Student: Which surface does this minibinder cover? The target is a histidine phosphatase family protein from unclassified Chitinophagaceae.

Target sequence: MNFIICTALFLSTFFFTSCQSTNEIYIVRHAEKSAEPASDPHLTTDGKFRAEILKDILKDKKIKAIFSTEKNRTMETAAPLSRLLNIAVQYYRNDTLPGFLKTVAKLKKNSLIVGHSNTTVTMISSLRLPQTITYIPEDDYDNFFIIKVKNGRVLKLTETTYGTVSPKVK

Starting binder: MKDFEKIKLREEFKKEYKKYYKKQYKKLLKSGKAIHAEEYSQAAKKYVKKQLKKRGLGDVDEDFFDL

Modelled complex:
């Protein structure tokens, strides 16, 4: 009489819950710009103040990556947070659009992206999510876009504002 | 053409880019169709690149289009 002990392997105990990652990407246009130098303006005093507000909003958001185009106005908008967190700004170019935002989402890092009135809406439109802001007027600096990411995939766009209210007319 | 004249003319085309970019947006807005910023932005870039080429100003870096 041979007892064959069939050990039933409890495969139910091997439901590996993969680590779920949830993170956010914050996207802003550069803050208020001056007229000088004409080819690459610096921030105004109001723009520098807005950049400090951005730092204060994001300082506790566990930002791990900061991206900017290589312009005075965008780099200066990112600079207060970059200095506070000791995170180097990574440069990106307009010709990486519209795909750049999905590339950042794959990093699975809370991120800041500083761009321009045209490039920010271009990135966001490429997601094909519900979107109300599809154009940013020249004097509108207060838009704050929040991208919710799960496991490297974009799930949600939130459109809100930060800091001093910008004019919305015309 | 002298270098400072090329710089000035490129600045005039940046103003034209801003104008044409807004015009393309307004065209889509009036159409009542879904607005995709990558489409009207690309149309504006293509137009301005073509105008610069016609005038012998060559290609511009992509950061020329950063508003």
């Amino acid at each position: 009489m041979n007892f064959i002990i069939c050990t039933a392997l409890f495969l139910s105990t091997f439901f590996f819950t993969s680590c779920q990652s949830t993170n956010e990407i914050y996207i802003v246009r550069h803050a208020e710009k001056s007229a000088e130098p004409a080819s690459d303006p610096h921030l105004t005093t109001d723009g520098k103040f807005r950049a400090e507000i951005l730092k204060d909003i994001l300082k506790d958001k566990k930002i791990k990556a900061i991206f900017s185009t290589e312009k005075n106005r965008t780099m200066e908008t990112a600079a207060p947070l970059s200095r506070l967190l000791n995170i180097a700004v990574q440069y990106y170019r307009n010709d990486t659009l519209p795909g750049f935002l999905k590339t950042v989402a794959k990093l699975k890092k809370n991120s800041l992206i500083v761009g321009h009135s045209n490039t920010t809406v271009t990135m966001i439109s490429s997601l094909r999510l519900p979107q109300t802001i599809t154009y940013i007027p020249e004097d509108d600096y207060d838009n704050f876009f929040i991208i919710k990411v799960k496991n490297g995939r974009v799930l949600k766009l939130t459109e809100t504002t930060y800091g001093t209210v910008s004019p919305k007319v015309k | 053409m002298k270098d400072f004249e090329k710089i000035k003319l490129r600045e005039e085309f940046k103003k034209e880019y801003k104008k044409y970019y807004k015009k393309q947006y307004k065209k889509l807005l009036k159409s009542g169709k879904a607005i995709h910023a990558e489409e009207y932005s690309q149309a504006a870039k293509k137009y301005v690149k073509k105008q610069l080429k016609k005038r012998g100003l060559g290609d511009v870096d992509e950061d020329f289009f950063d508003l």

Tutor: It covers helices and loops running from the target's His30, Lys71, Arg73 and Asn94, past Asn118, to Arg128 and Tyr135. Every structure and outcome here is computed, not measured.

Student: Take alanine in place of the binder's Leu29 and Lys30, asparagine in place of Ala34, and lysine in place of His36. Only His36 touches the target, at Arg128. Does this strengthen binding?

Tutor: No, predicted binding gets much weaker. None of the new residues holds a contact. Lysine may repel Arg128, but its effect isn't isolated.

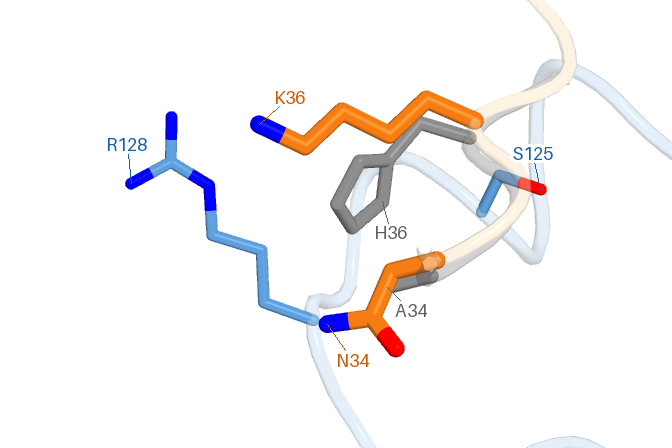
Lysine in place of His36 and asparagine in place of Ala34 near target Ser125 and Arg128, with old side chains gray, new ones orange and target residues blue. Only one of the repeated predictions is pictured each time, with dashes for its possible hydrogen bonds; only those that persist from model to model count as bonds in the text.

Student: Next come arginine in place of Lys18, leucine in place of Tyr25 and Glu38, and glutamate in place of Asp63. The originals meet target Glu138, Tyr135, Arg128 and Lys71, respectively. More or less avid?

Tutor: Far less, the prediction suggests, and no reliable complex emerges. Losing Glu38's salt bridge may contribute.

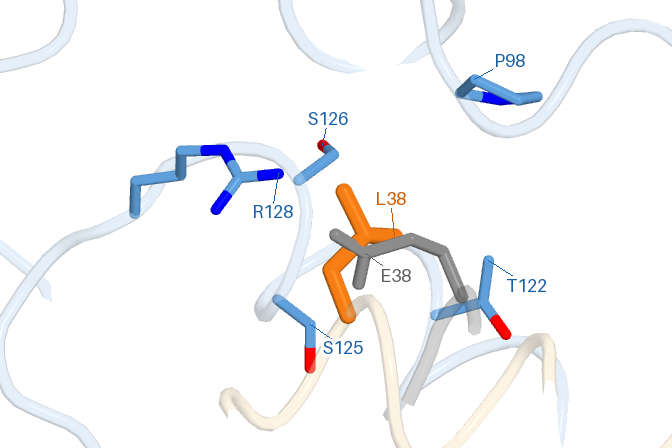
Leucine in place of Glu38, near target Thr122 and Arg128.

Student: How does aspartate in place of Tyr21, which rests against target Asn118 and Tyr135, rank?

Tutor: Far below the start in predicted binding, with no dependable placement. A short, charged side chain probably cannot replace the ring's packing.

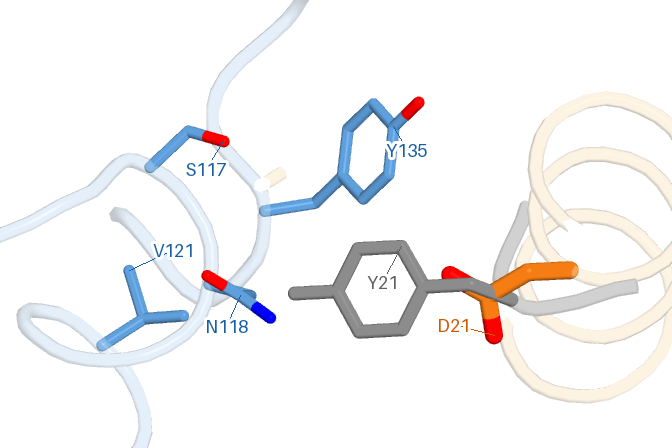
Aspartate in place of Tyr21, overlaid on the earlier pose near target Asn118 and Tyr135.

Student: Tyr40 hydrogen-bonds to the backbone of target Thr134. Would glutamate in its place gain or lose affinity?

Tutor: It is expected to lose a lot. Glu40 finds no steady partner, and the binder's Ile35 and His36 lose their packing. Tyrosine's reach and hydroxyl probably secure this edge.

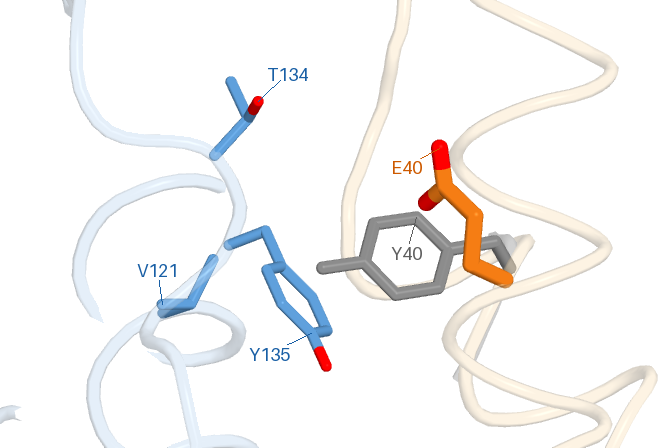
Glutamate in place of Tyr40, near target Thr134 and Tyr135.

Student: Consider valine in place of Tyr21, glycine in place of His36, asparagine in place of Glu38, and tryptophan in place of Leu67. His36 and Glu38 meet target Arg128; Tyr21 and Leu67 touch Asn118. A stronger hold?

Tutor: No, a much weaker one is predicted, and the binder's position is uncertain. Several contacts are disturbed together, so the cause is unclear.

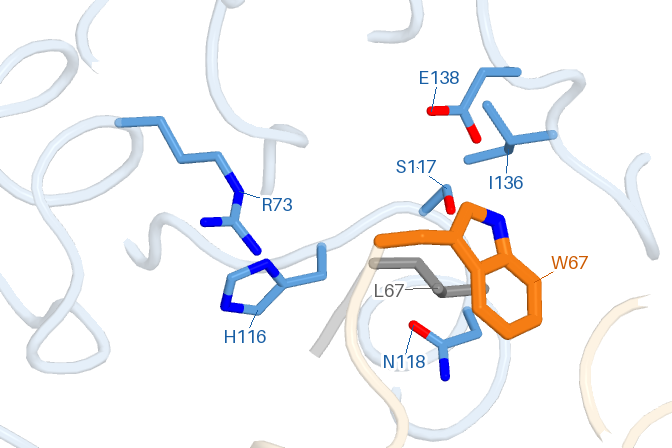
Tryptophan in place of Leu67, near target Arg73 and Asn118.

Student: What about isoleucine in place of Lys22, threonine in place of Ala37, glutamine in place of Lys45, and tyrosine in place of Asp66? Lys22 touches target Tyr135, Ala37 meets Val121 and Ser125, and the others bond to Asn94.

Tutor: This mutant is modelled to bind far less avidly. Gln45 only grazes Asn94, while Tyr66 spreads over target Thr69, Lys71 and His116 but loses a backbone bond to Arg73. The contacts don't clearly explain so large a drop.

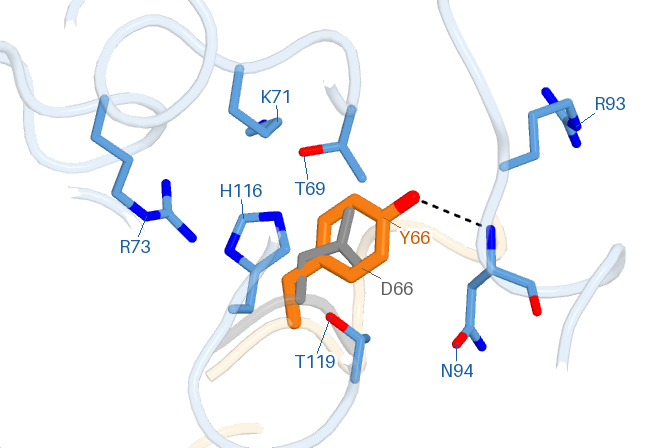
Tyrosine in place of Asp66, near target Thr69, Lys71 and His116.

Student: Where does histidine in place of Tyr21, the ring against target Asn118 and Tyr135, rank?

Tutor: Below the start in predicted binding. His21 keeps Tyr135 but loses Asn118, suggesting that a smaller ring only partly fills the space.

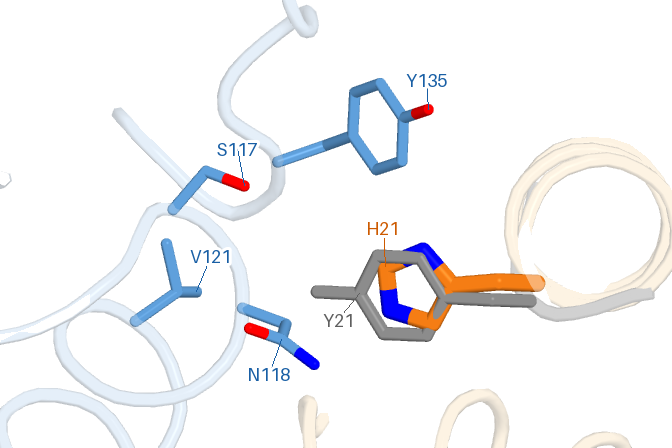
Histidine in place of Tyr21, near target Asn118 and Tyr135.

Student: Now aspartate in place of His36, tryptophan in place of Glu38, threonine in place of Tyr40, and glutamine in place of Lys45. The first two originals meet target Arg128, the others Thr134 and Asn94. Gain or loss?

Tutor: A predicted loss of affinity. Asp36 takes over the Arg128 salt bridge and Trp38 leans on target Thr122, but the lost hydrogen bonds at 40 and 45 may outweigh that.

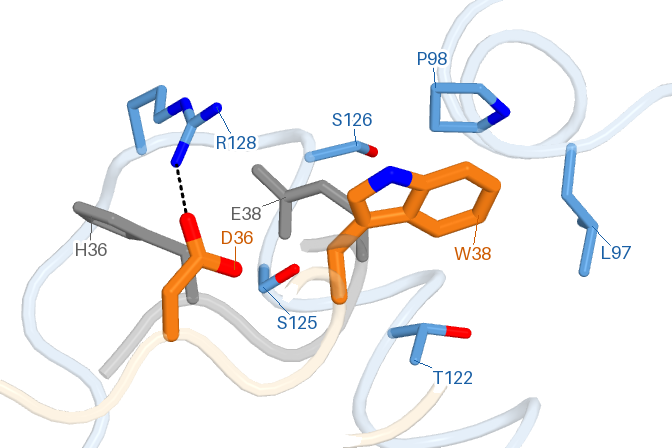
Tryptophan in place of Glu38 and aspartate in place of His36, near target Thr122 and Arg128.

Student: Asp66, in the binder's tail, contacts target Arg73, Asn94 and His116. Does leucine in its place strengthen binding?

Tutor: Yes, by prediction, and this becomes the best design so far. Leu66 nestles against target Thr69, Lys71, Asn94 and His116, keeping the backbone bond to Arg73, while binder Asp61 pairs with target Arg93. Despite its polar residues, this patch seems to offer surface that suits leucine.

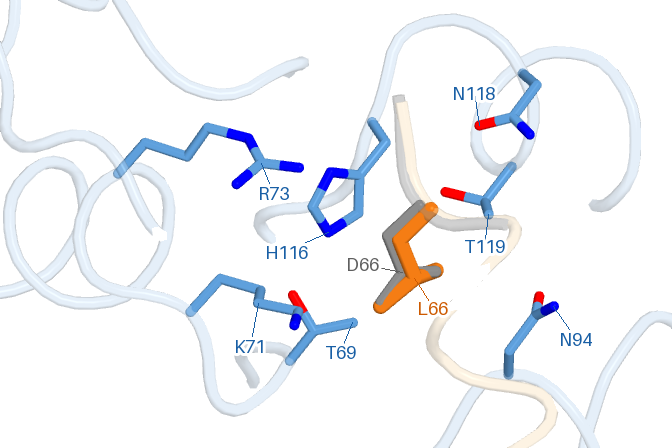
Leucine in place of Asp66, near target Thr69, Lys71, Asn94 and His116.

Student: Keeping Leu66, add phenylalanine in place of Tyr17, asparagine in place of His36, glutamate in place of Ser41, and isoleucine in place of Leu67. Tyr17 and Leu67 bond to target Asn118; His36 brushes Ser125, and Ser41 brushes Thr122. More or less avid?

Tutor: More avid, it seems from the prediction, so all four are carried forward. Glu41 hydrogen-bonds to Asn118 and Thr122, Ile67's backbone bonds to Arg73 and Asn118, and Phe17 and Asn36 make only glancing contact. Glutamate's longer reach may help, though the credit can't be divided.

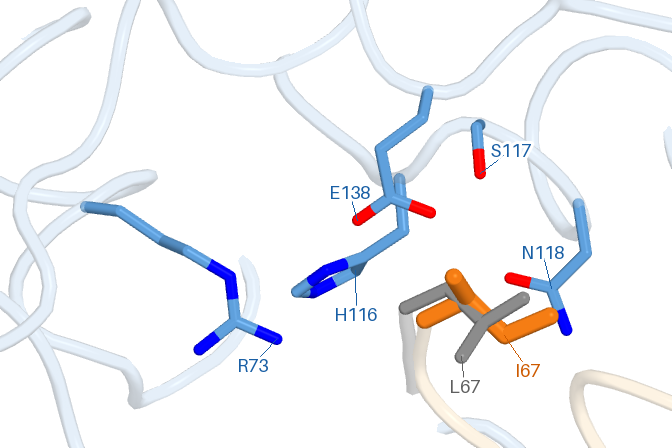
Isoleucine in place of Leu67, near target Arg73 and Asn118.

Student: Ala37 sits against target Val121 and Thr134, its backbone bonded to Ser125. How does proline in its place rank?

Tutor: About level with the best design so far in predicted binding, so alanine stays. Proline has no backbone hydrogen to donate, but its packing against all three may compensate.

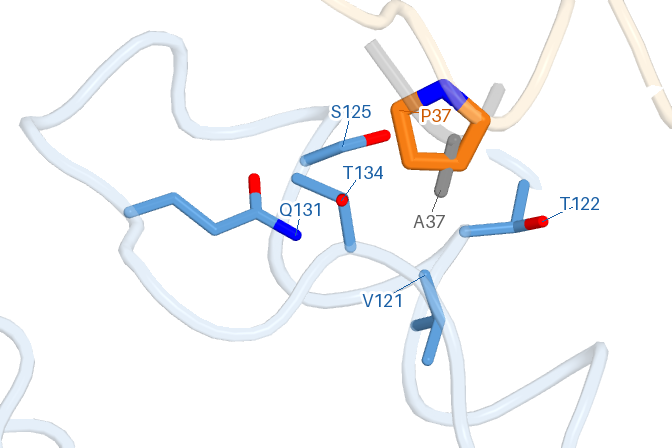
Proline in place of Ala37, near target Val121, Ser125 and Thr134.

Student: Assess glutamine in place of Lys18, histidine in place of Tyr21, tyrosine in place of Phe65, and phenylalanine in place of Leu66. Lys18 skims target Glu138, Tyr21 and Phe65 meet Asn118, and Leu66 lies against His116 and its neighbours.

Tutor: Expect a large loss of affinity; no convincing complex forms. His21 was unfavorable alone and may contribute here.

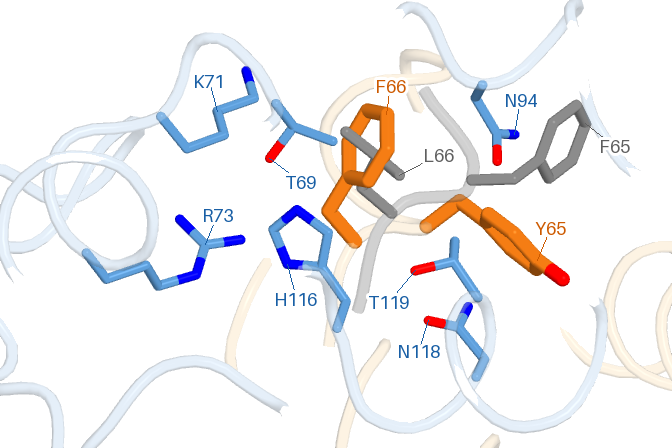
Phenylalanine in place of Leu66 and tyrosine in place of Phe65, near target His116 and Asn118.

Student: Asn36 hardly reaches target Ser125 and Arg128. Does phenylalanine in its place tighten the hold?

Tutor: No, predicted binding stays roughly where it was, and asparagine remains. The ring lies against Arg128, but this contact seems to add little.

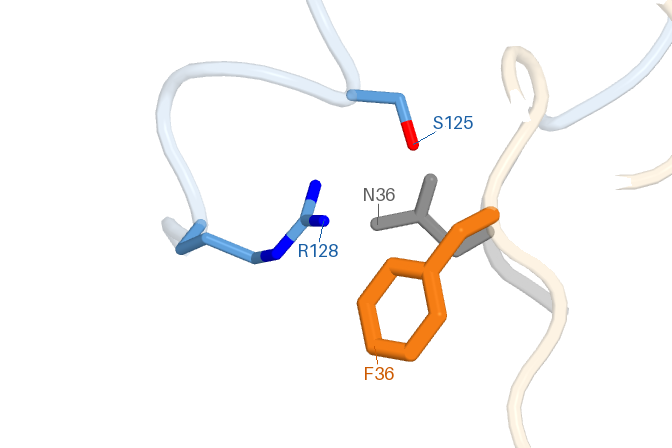
Phenylalanine in place of Asn36, near target Ser125 and Arg128.

Student: And with arginine in place of Glu41, which bonds to target Asn118 and Thr122, is binding more or less avid?

Tutor: Far less in the model, which cannot place the binder reliably. Arginine is longer, positive and a hydrogen-bond donor, so it probably cannot stand in for the carboxylate.

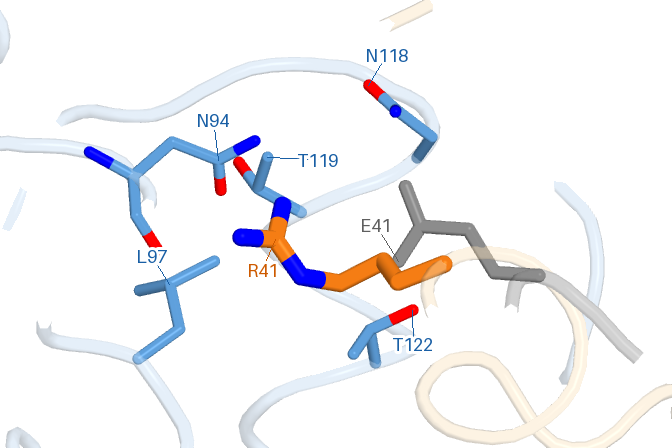
Arginine in place of Glu41, overlaid on the earlier pose near target Asn118 and Thr122.

Student: Rank valine in place of Lys22, leucine in place of Tyr25, asparagine in place of Glu38, and threonine in place of Glu41. The first two originals flank target Tyr135; the glutamates hold Arg128 and Asn118, respectively.

Tutor: Far below the best design so far in predicted binding. Val22 and Leu25 lose contact, Asn38 shifts to target Pro98, and Thr41 just grazes Thr122. The smaller side chains probably fall short of their partners.

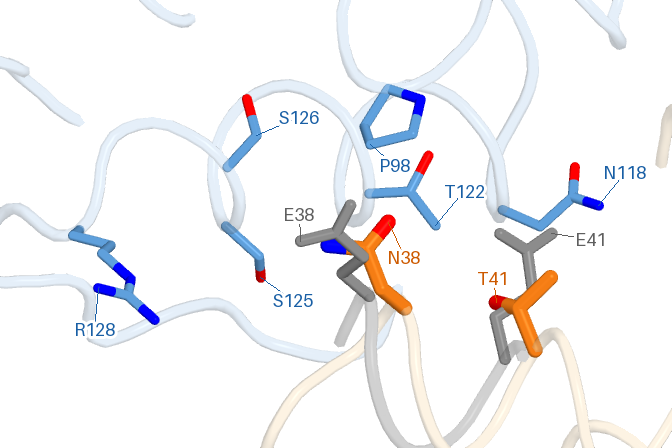
Asparagine in place of Glu38 and threonine in place of Glu41, near target Pro98, Thr122 and Arg128.

Student: Take aspartate in place of Glu38, leucine in place of Lys45, proline in place of Glu62, and valine in place of Ile67. Glu38 pairs with target Arg128, Lys45 brushes Asn94, Glu62 bonds to Asn94, and Ile67 touches Asn118. Gain or loss?

Tutor: A large predicted loss of affinity, without a trustworthy pose. Shortened side chains or a stiffened tail could be responsible.

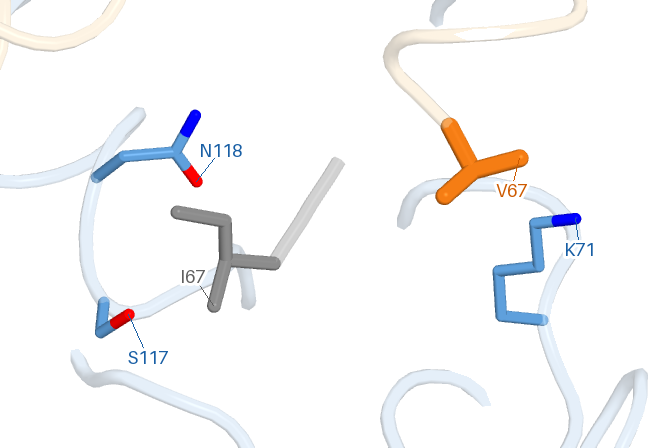
Valine in place of Ile67, overlaid on the earlier pose near target Ser117 and Asn118.

Student: Does threonine in place of Ile35, a loop residue resting on target Thr134, strengthen binding?

Tutor: No, computed binding gets much weaker, and the placement becomes uncertain. Isoleucine's nonpolar bulk may support both that contact and the loop's shape.

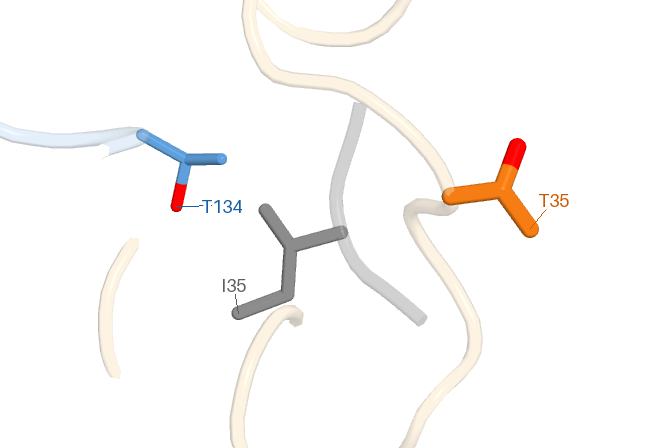
Threonine in place of Ile35, overlaid on the earlier pose near target Thr134.

Student: Which design is best overall?

Tutor: The one carrying Phe17, Asn36, Glu41, Leu66 and Ile67. It is predicted to bind better than the start, with a confidently modelled interface.

Final binder: MKDFEKIKLREEFKKEFKKYYKKQYKKLLKSGKAINAEEYEQAAKKYVKKQLKKRGLGDVDEDFFLI

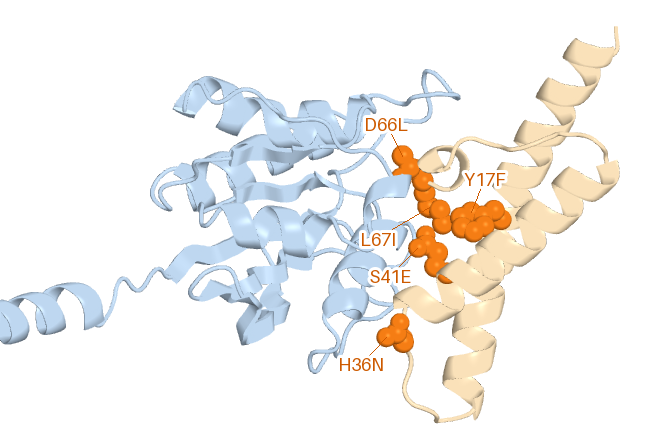
The final complex, with the target pale blue, the binder pale orange and changed side chains as orange spheres.

Student: What does this target want from a binder?

Tutor: The predictions favor tyrosine at 21 against target Asn118 and Tyr135, isoleucine at 35 and tyrosine at 40 against Thr134, glutamate at 41 reaching Asn118 and Thr122, and leucine at 66 beside His116. Glu38's salt bridge to Arg128, Lys22 and Tyr25 on Tyr135, and the tail's backbone bonds also look worth keeping, though they changed only in combinations. Position 36 tolerates phenylalanine, and 37 proline. The predictions argue against shrinking the ring at 21, a smaller polar residue at 35, glutamate at 40 and arginine at 41.